Tuning a nanobody against a Variovorax DUF2384 protein

The starting design is a 114-residue nanobody: QVQLVETGGGLVQPGGSLRLSCTASGFNFFIFSMTWYRQAPGKQRELVAVIDGDGIPTNYTDSVRGRFTISRDNTKNMVYLQMNSLKPEDTAVYYCNVNSEDSWGQGTQVTVSS

Its target is a DUF2384 domain-containing protein from Variovorax, possibly just one domain of it: MDQAPTQRPLHDPAGQGTADHRRLAQQLCDVVDGREILSPAKFIEMVGMDLDSFASNAHVHRSTVIRAPGAESIQSHIRTSLQVLAAVTTVSGGALKSAVFWYRNEPLAPFNYKTAESLVAEGRAADVLNLLESYQAGFVG

Predicted complex (target, then binder):
């Protein structure tokens, strides 16, 4: 998790994908006990899910989401979910809404038609990111 | 702004064939499942065929199974619907859609009439 929320990424040499991730993360910023965190409530609203689904995906009790939103398990889950969402917007050139729909609903044949949301919940976000990278390579070929 | 464009419709006699094409501007839809729908006058829009992002057809409505073939060309960002052995009941406006998008193109009219 990044430090103080006072800094815009004025100098972003890493390109579009990094900028998209940072922009999404900035939308989710909250300050709890003097620390910047990624807000589960804002993530839930962004994705259009409910608290129980979020808690299930992050492998925590719903009460943990409310009482300890800065818990590492929650923060890690949001970070990896954002990485996938940002990658989808980069690959498709589409809006966040399209990326959210893909994340939640697109059945992925290489993974027995599981969704990206399900795979991230299983700790397999890297597999989703590798798949998206392979699409970019094949698309250029 | 995403714009879906359907082409290839026309007037054809029963038993004839048509090939429909679908593309999008400003959007690389080849990672998404793509669906052809059709809407006859006075009826609700119905699913015709689905192809996943890897180019595998995953569904056909029963009335077109064996007659229609959905396919895609990832290098062209194009999805196709090959329609063979056309029947008057296939008369409709045909639409493609990426299920993640709420917007629809104008569609392409297919009319099967003797």
């Amino acid at each position: 998790m990044d430090q103080a929320p006072t800094q815009r990424p004025l100098h972003d040499p890493a390109g579009q994908g990094t900028a998209d991730h940072r922009r999404l993360a900035q939308q989710l910023c909250d300050v709890v006990d003097g620390r910047e965190i990624l807000s589960p409530a804002k993530f839930i609203e962004m994705v259009g899910m409910d608290l129980d689904s979020f808690a299930s995906n992050a492998h925590v009790h719903r009460s943990t989401v409310i009482r300890a939103p800065g818990a590492e398990s929650i923060q890690s889950h949001i970070r990896t979910s954002l990485q996938v969402l940002a990658a989808v917007t980069t690959v498709s050139g589409g809006a966040l809404k399209s990326a959210v729909f893909w994340y939640r609903n697109e059945p992925l044949a290489p993974f027995n038609y599981k969704t990206a949301e399900s795979l991230v919940a299983e700790g397999r976000a890297a597999d989703v990111l590798n798949l998206l990278e392979s699409y970019q390579a094949g698309f250029v070929g | 702004q995403v714009q879906l464009v359907e082409t290839g419709g026309g007037l054809v006699q029963p038993g004839g064939s048509l090939r429909l094409s679908c593309t999008a501007s400003g959007f690389n839809f080849f990672i998404f499942s793509m669906t052809w729908y059709r809407q006859a006058p006075g009826k609700q829009r119905e699913l015709v065929a689905v192809i996943d992002g890897d180019g595998i057809p995953t569904n056909y409505t029963d009335s077109v199974r064996g007659r229609f073939t959905i396919s895609r060309d990832n290098t062209k960002n194009m999805v196709y619907l090959q329609m063979n052995s056309l029947k008057p009941e296939d008369t409709a406006v045909y639409y493609c859609n990426v299920n993640s998008e709420d917007s629809w193109g104008q569609g392409t009219q297919v009319t099967v009439s003797s």

Residues are numbered sequentially along each chain, not by an antibody scheme. In CDR1, the binder's Ile31 and Phe32 rest against the target's Trp102, and Ser33 hydrogen-bonds to the target's Glu106. CDR2 reaches the target's Ala109 and Pro110, while CDR3 meets its Lys97, Ser98 and Phe101. Every structure and binding effect here is computed rather than measured. Each round mutates the running best, initially this design, and is compared with it.

Round 1. Consider p.Asn28Ser with p.Asn99Glu. Do they raise, lower, or preserve binding? Prediction: they lower it sharply. The binder's Asn28 had a backbone hydrogen bond to the target's Ser92, and Asn99 lay against the target's Phe101. A charge may sit poorly beside that ring, but the variant has no reliable pose to check.

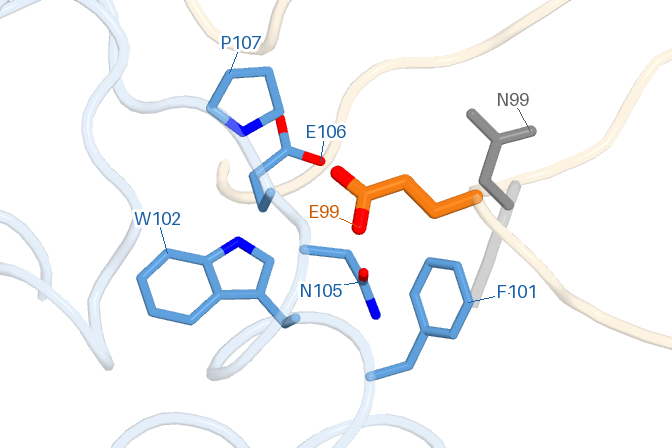
The p.Asn99Glu mutation, overlaid on the earlier pose near the target's Phe101 and Glu106, with the old side chain gray, the new one orange and target residues blue. The close-ups each come from a single predicted structure, whose polar contacts are dashed; the text follows the consensus of the predictions, so the two can differ.

Round 2. Will the target be bound less tightly after p.Phe30Val, p.Ile31Phe and p.Asp54Leu? Prediction: yes, far less tightly. The binder's Phe30 covered the target's Tyr135 and Phe139, Ile31 nestled among its Val91, Trp102 and Tyr135, and Asp54 touched its Ala109 and Pro110. A ring at 31 may be too bulky, though the variant's placement is uncertain.

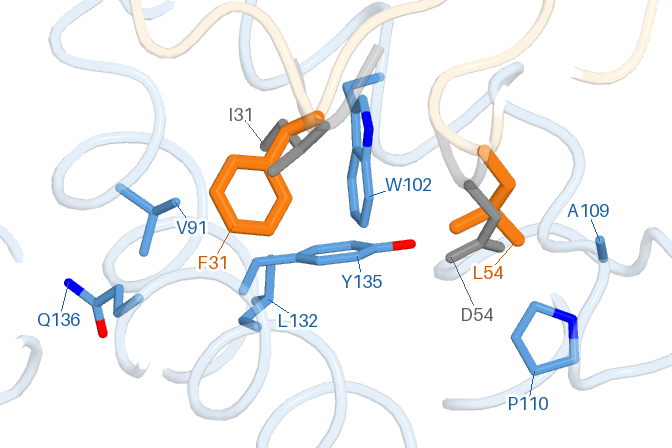
The p.Ile31Phe and p.Asp54Leu mutations, with the target's Trp102, Pro110 and Tyr135.

Round 3. Are p.Phe27Pro, p.Ser100Ala and p.Asp102Pro likely to harm binding? Prediction: yes, likely very harmful. The binder's Phe27 leaned on the target's Ser92 and Gly94, Ser100 on its Phe101, and Asp102 formed a salt bridge with its Lys97. Proline cannot supply that charge and may distort both loops. No dependable pose emerges, and the start remains the running best.

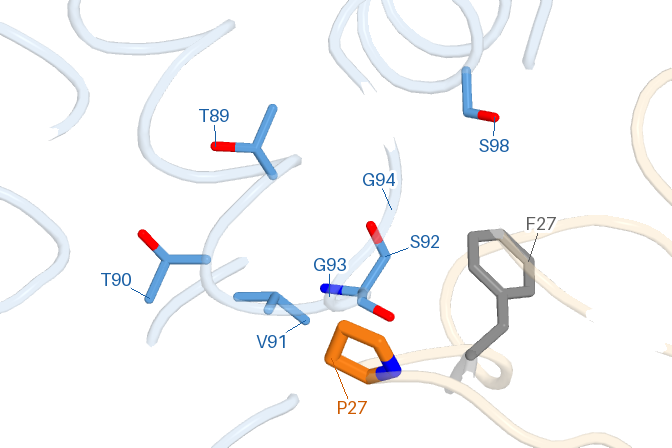
The p.Phe27Pro mutation, overlaid on the earlier pose beside the target's Ser92 and Gly94.

Round 4. Consider p.Gly53Ala with p.Glu101Leu. Is binding raised, lowered, or preserved? Prediction: raised greatly. The binder's Gly53 only grazed the target's Glu106, whereas alanine packs against its Tyr135. Leu101 gives up glutamate's hydrogen bond to the target's Ser98. The binder's Phe30, Ile31 and Asp54 also gain contacts with the target's Gln136, Leu132 and Tyr135, respectively. Snugger packing along this helix may explain the gain, though neither mutation is tested alone. Both carry forward.

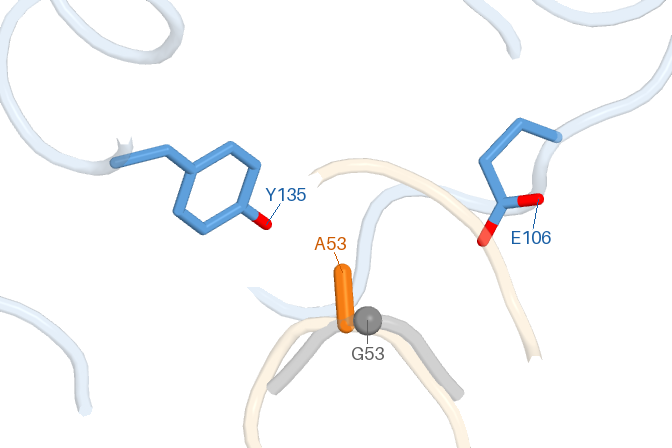
The p.Gly53Ala mutation, with the target's Glu106 and Tyr135.

Round 5. Will the target be held less tightly after p.Ile31Leu and p.Phe32Tyr? Prediction: yes, much less tightly. The binder's Ile31 fitted among the target's Val91, Trp102, Leu132 and Tyr135, while Phe32 touched its Ser92, Ser98 and Trp102. A shifted branch and an added hydroxyl are modest changes, yet the variant cannot be placed with confidence. The old contacts do not explain why.

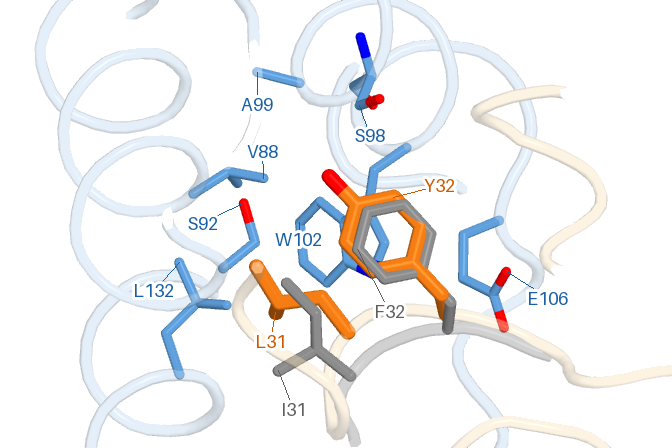
The p.Ile31Leu and p.Phe32Tyr mutations, overlaid on the earlier pose around the target's Trp102.

Round 6. Is p.Ile31Leu with p.Gly55Val likely to be harmful? Prediction: yes, severely so. The binder's Ile31 is again reshaped beside the target's Trp102. Gly55 had no lasting target contact, but valine could restrict a CDR2 turn that relies on glycine's flexibility. Without a trustworthy pose, this remains conjecture.

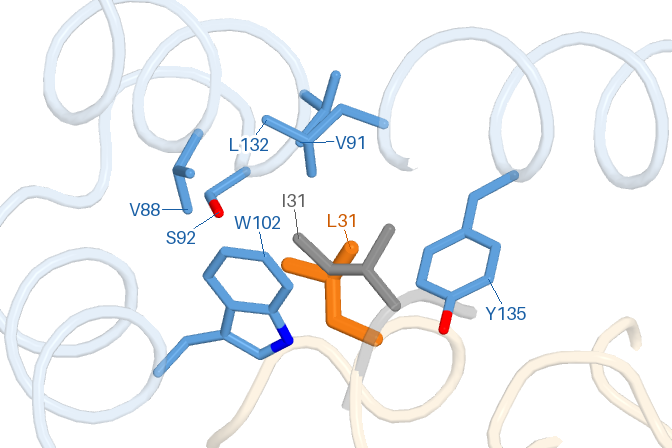
The p.Ile31Leu mutation, with the target's Val91, Trp102 and Tyr135.

Round 7. Consider p.Asn28Tyr, p.Ile31Thr and p.Ala53Thr. Do they raise, lower, or preserve binding? Prediction: they lower it greatly. The binder's Asn28 hydrogen-bonded to the backbone of the target's Val91 and Ser92, while Ile31 and Ala53 both touched its Tyr135. The threonines may bring unwelcome hydroxyls to a nonpolar patch, but the new contacts are unresolved.

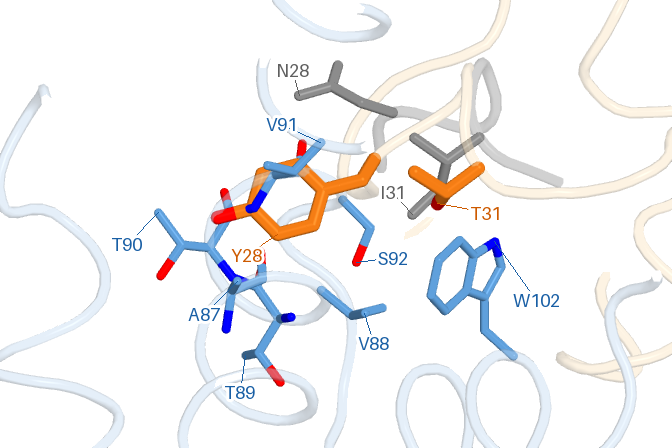
The p.Asn28Tyr and p.Ile31Thr mutations, overlaid on the earlier pose near the target's Val91, Ser92 and Trp102.

Round 8. Will the target be bound less tightly after p.Ile31Leu, p.Phe32Tyr and p.Asp54Leu? Prediction: no, more tightly. Leu54 trades aspartate's hydrogen bond to the target's Tyr135, and its contact with Pro110, for packing on the target's Ser134 and Tyr135. The pose shifts: Leu31 keeps the target's Trp102 and Tyr135, Tyr32 and Ser100 reach its Glu106, and the binder's Phe27 lifts away. Only p.Asp54Leu separates this variant from round 5, so it makes the difference here, perhaps by placing a nonpolar group against the tyrosine ring. It did not suffice in round 2. All three mutations carry forward.

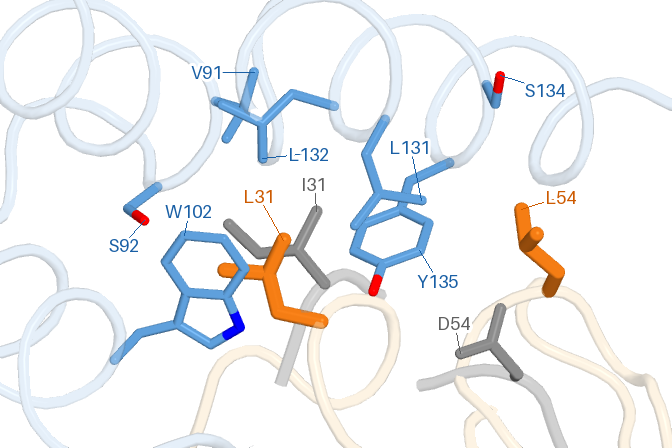
The p.Ile31Leu and p.Asp54Leu mutations, with the target's Trp102, Ser134 and Tyr135.

Round 9. Are p.Phe30Ile, p.Gly55Val and p.Ile56Pro likely to harm binding? Prediction: yes, likely very harmful. Ile30 keeps the target's Tyr135 but loses its Gln7 and Val91, and the binder's Asn28 stops hydrogen-bonding to the target's Ser92. Val55 gains the target's Pro110, while position 56 still makes no steady contact. Valine and proline may strain CDR2, although the causes cannot be separated.

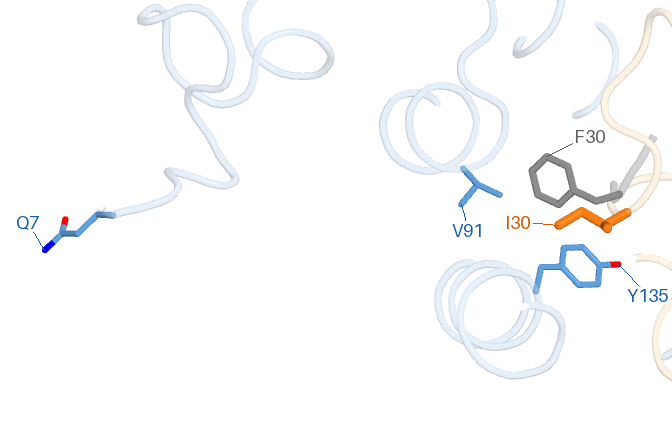
The p.Phe30Ile mutation, with the target's Gln7, Val91 and Tyr135.

Round 10. Consider p.Tyr32Phe, p.Leu54Val and p.Ser100Tyr. Is binding raised, lowered, or preserved? Prediction: lowered substantially. Binder positions 32 and 100 both leave the target's Glu106, with Tyr100 lying on its Phe101 instead. The shorter Val54 scarcely reaches the target's Tyr135, and Ala53 loses that ring as the pose moves. New contacts with the target's Val91 and Tyr113 apparently do not compensate.

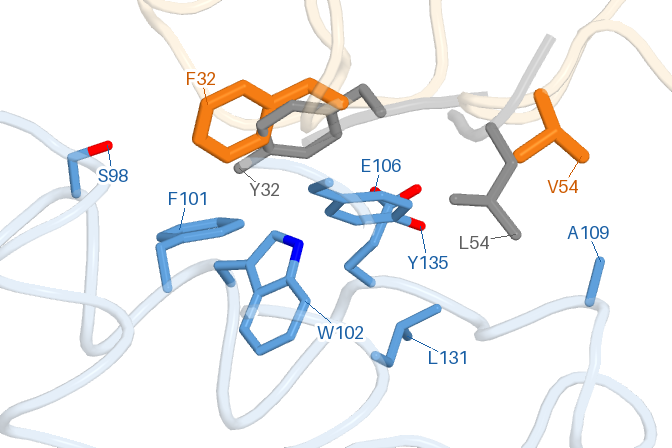
The p.Tyr32Phe and p.Leu54Val mutations, with the target's Trp102, Glu106 and Tyr135.

Round 11. Will the target be held less tightly after p.Phe30Ala, p.Leu31Val and p.Leu101Val? Prediction: yes, far less tightly. The binder's Phe30 and Leu31 covered the target's Tyr135, and Leu101 had settled against its Phe101. Each replacement is smaller, so lost nonpolar packing is plausible, though no convincing pose confirms it.

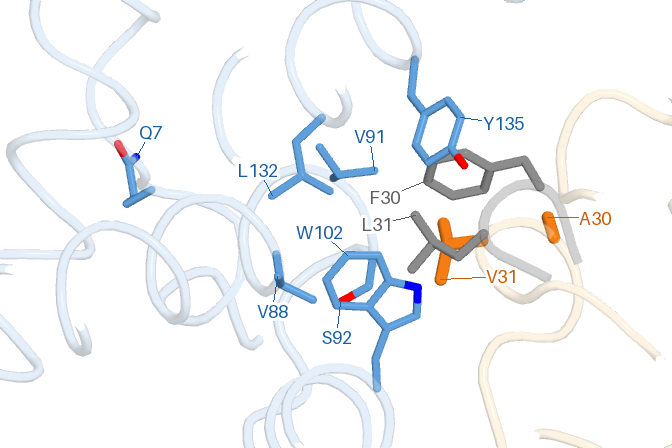
The p.Leu31Val and p.Phe30Ala mutations, with the target's Val91, Trp102 and Tyr135.

Round 12. Is p.Leu31Gln with p.Thr58Trp likely to be harmful? Prediction: yes, strongly so. Glutamine would put a polar amide where leucine met the target's Trp102 and Tyr135. Tryptophan adds bulk where threonine only brushed the target's Ala109 and Tyr113. Either could be responsible, and the binding position is uncertain.

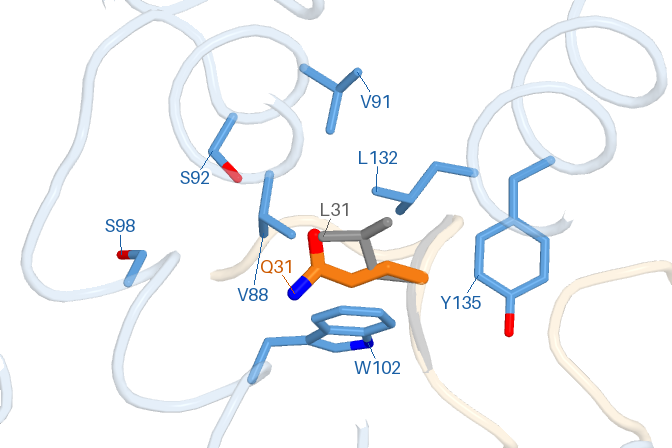
The p.Leu31Gln mutation, overlaid on the earlier pose near the target's Trp102 and Tyr135.

Round 13. Consider p.Leu31Ile with p.Leu54Pro. Do they raise, lower, or preserve binding? Prediction: they lower it sharply. Ile31 regains the target's Val91 and Leu132, but Pro54 loses its Ser134 and hardly touches its Tyr135. The pose shifts, and the binder's Tyr32 and Ser100 lose their hold on the target's Glu106. As in round 10, leucine's reach at 54 may be missed.

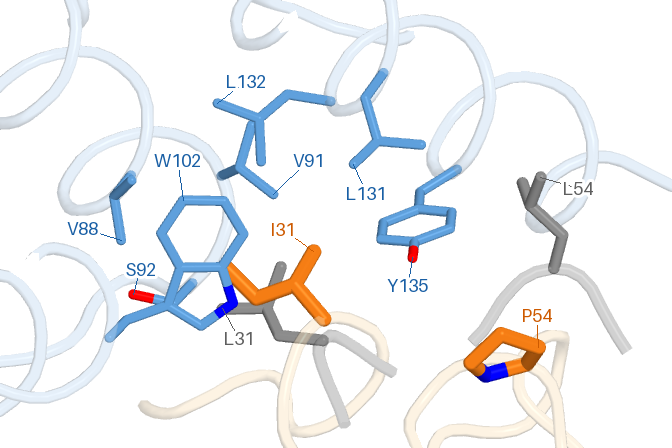
The p.Leu31Ile and p.Leu54Pro mutations, with the target's Val91, Leu132 and Tyr135.

Round 14. Will the target be bound less tightly after p.Phe30Tyr, p.Tyr32Phe and p.Ser100Gly? Prediction: yes, much less tightly. In a shifted pose, Tyr30 swaps the target's Gln7 and Val91 for its Phe139, and Leu54 leaves the target's Ser134. Phe32 and Gly100 both abandon the target's Glu106. They lack the hydroxyls that suit a carboxylate, which may contribute to the decline.

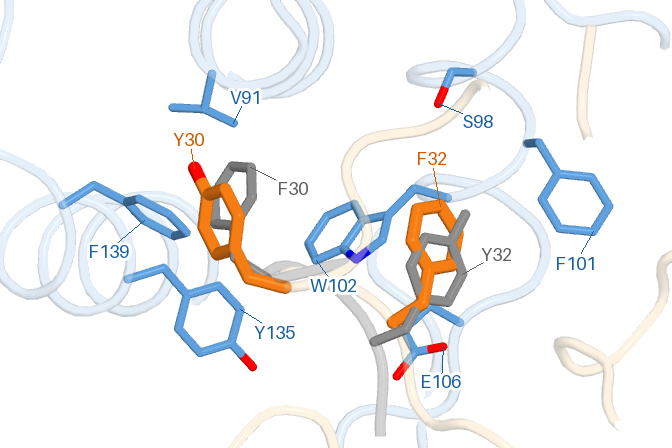
The p.Tyr32Phe and p.Phe30Tyr mutations, with the target's Glu106, Tyr135 and Phe139.

Round 15. Are p.Asn28Thr, p.Phe30Ile and p.Asn99Lys likely to harm binding? Prediction: no, likely beneficial. Thr28 exchanges a hydrogen bond to the target's Ser92 for packing on its Val91 and Ser92. Ile30 spans the target's Val91 and Tyr135, and Leu31 gains Val91 too. The binder's Ser33 retains only its backbone hydrogen bond to the target's Glu106, and position 99 still has no stable contact. Better coverage of Val91 may explain the gain, but Ile30 also appeared in round 9, so context seems to matter. All three mutations are kept.

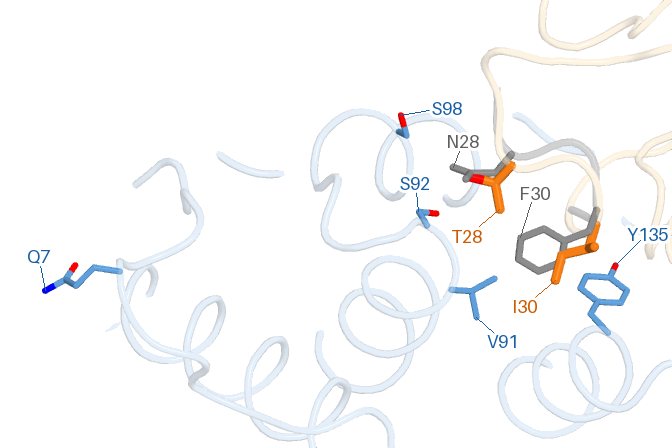
The p.Phe30Ile and p.Asn28Thr mutations, with the target's Val91, Ser92 and Tyr135.

This variant is the overall best, with a confidently modelled interface and predicted binding far better than the start: QVQLVETGGGLVQPGGSLRLSCTASGFTFILYSMTWYRQAPGKQRELVAVIDALGIPTNYTDSVRGRFTISRDNTKNMVYLQMNSLKPEDTAVYYCNVKSLDSWGQGTQVTVSS

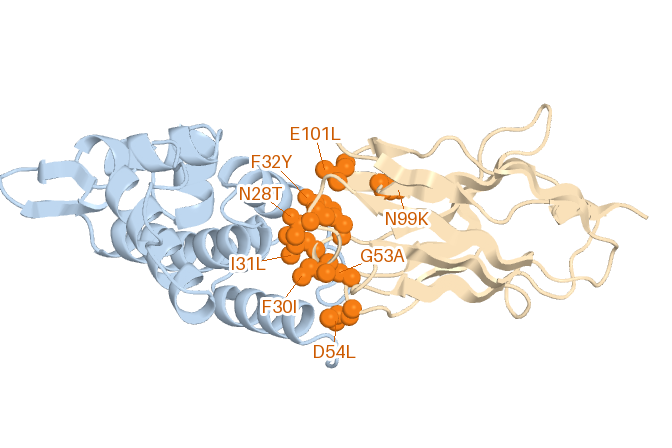
The final complex, with the target pale blue, the binder pale orange and side chains that differ from the start as orange spheres.

The predictions favor nonpolar coverage of the target's Val91, Trp102 and Tyr135. Binder position 31 is central, suiting leucine or isoleucine according to its neighbors and making a backbone hydrogen bond to the target's Trp102. Thr28 and Ile30 help cover the target's Val91, a small Ala53 and a longer Leu54 meet its Tyr135, and Leu101 rests on its Phe101. The target's Glu106 favors polar partners: the binder's Tyr32, the backbone of Ser33 and a hydrogen-bonding Ser100.

The predictions argue against polar, smaller or aromatic residues at binder position 31, valine or proline at 54, valine at 55, and losing the contacts with the target's Glu106. These cautions come from combined mutations, so they are tentative, and a substitution that fares poorly in one setting can belong to a better design in another.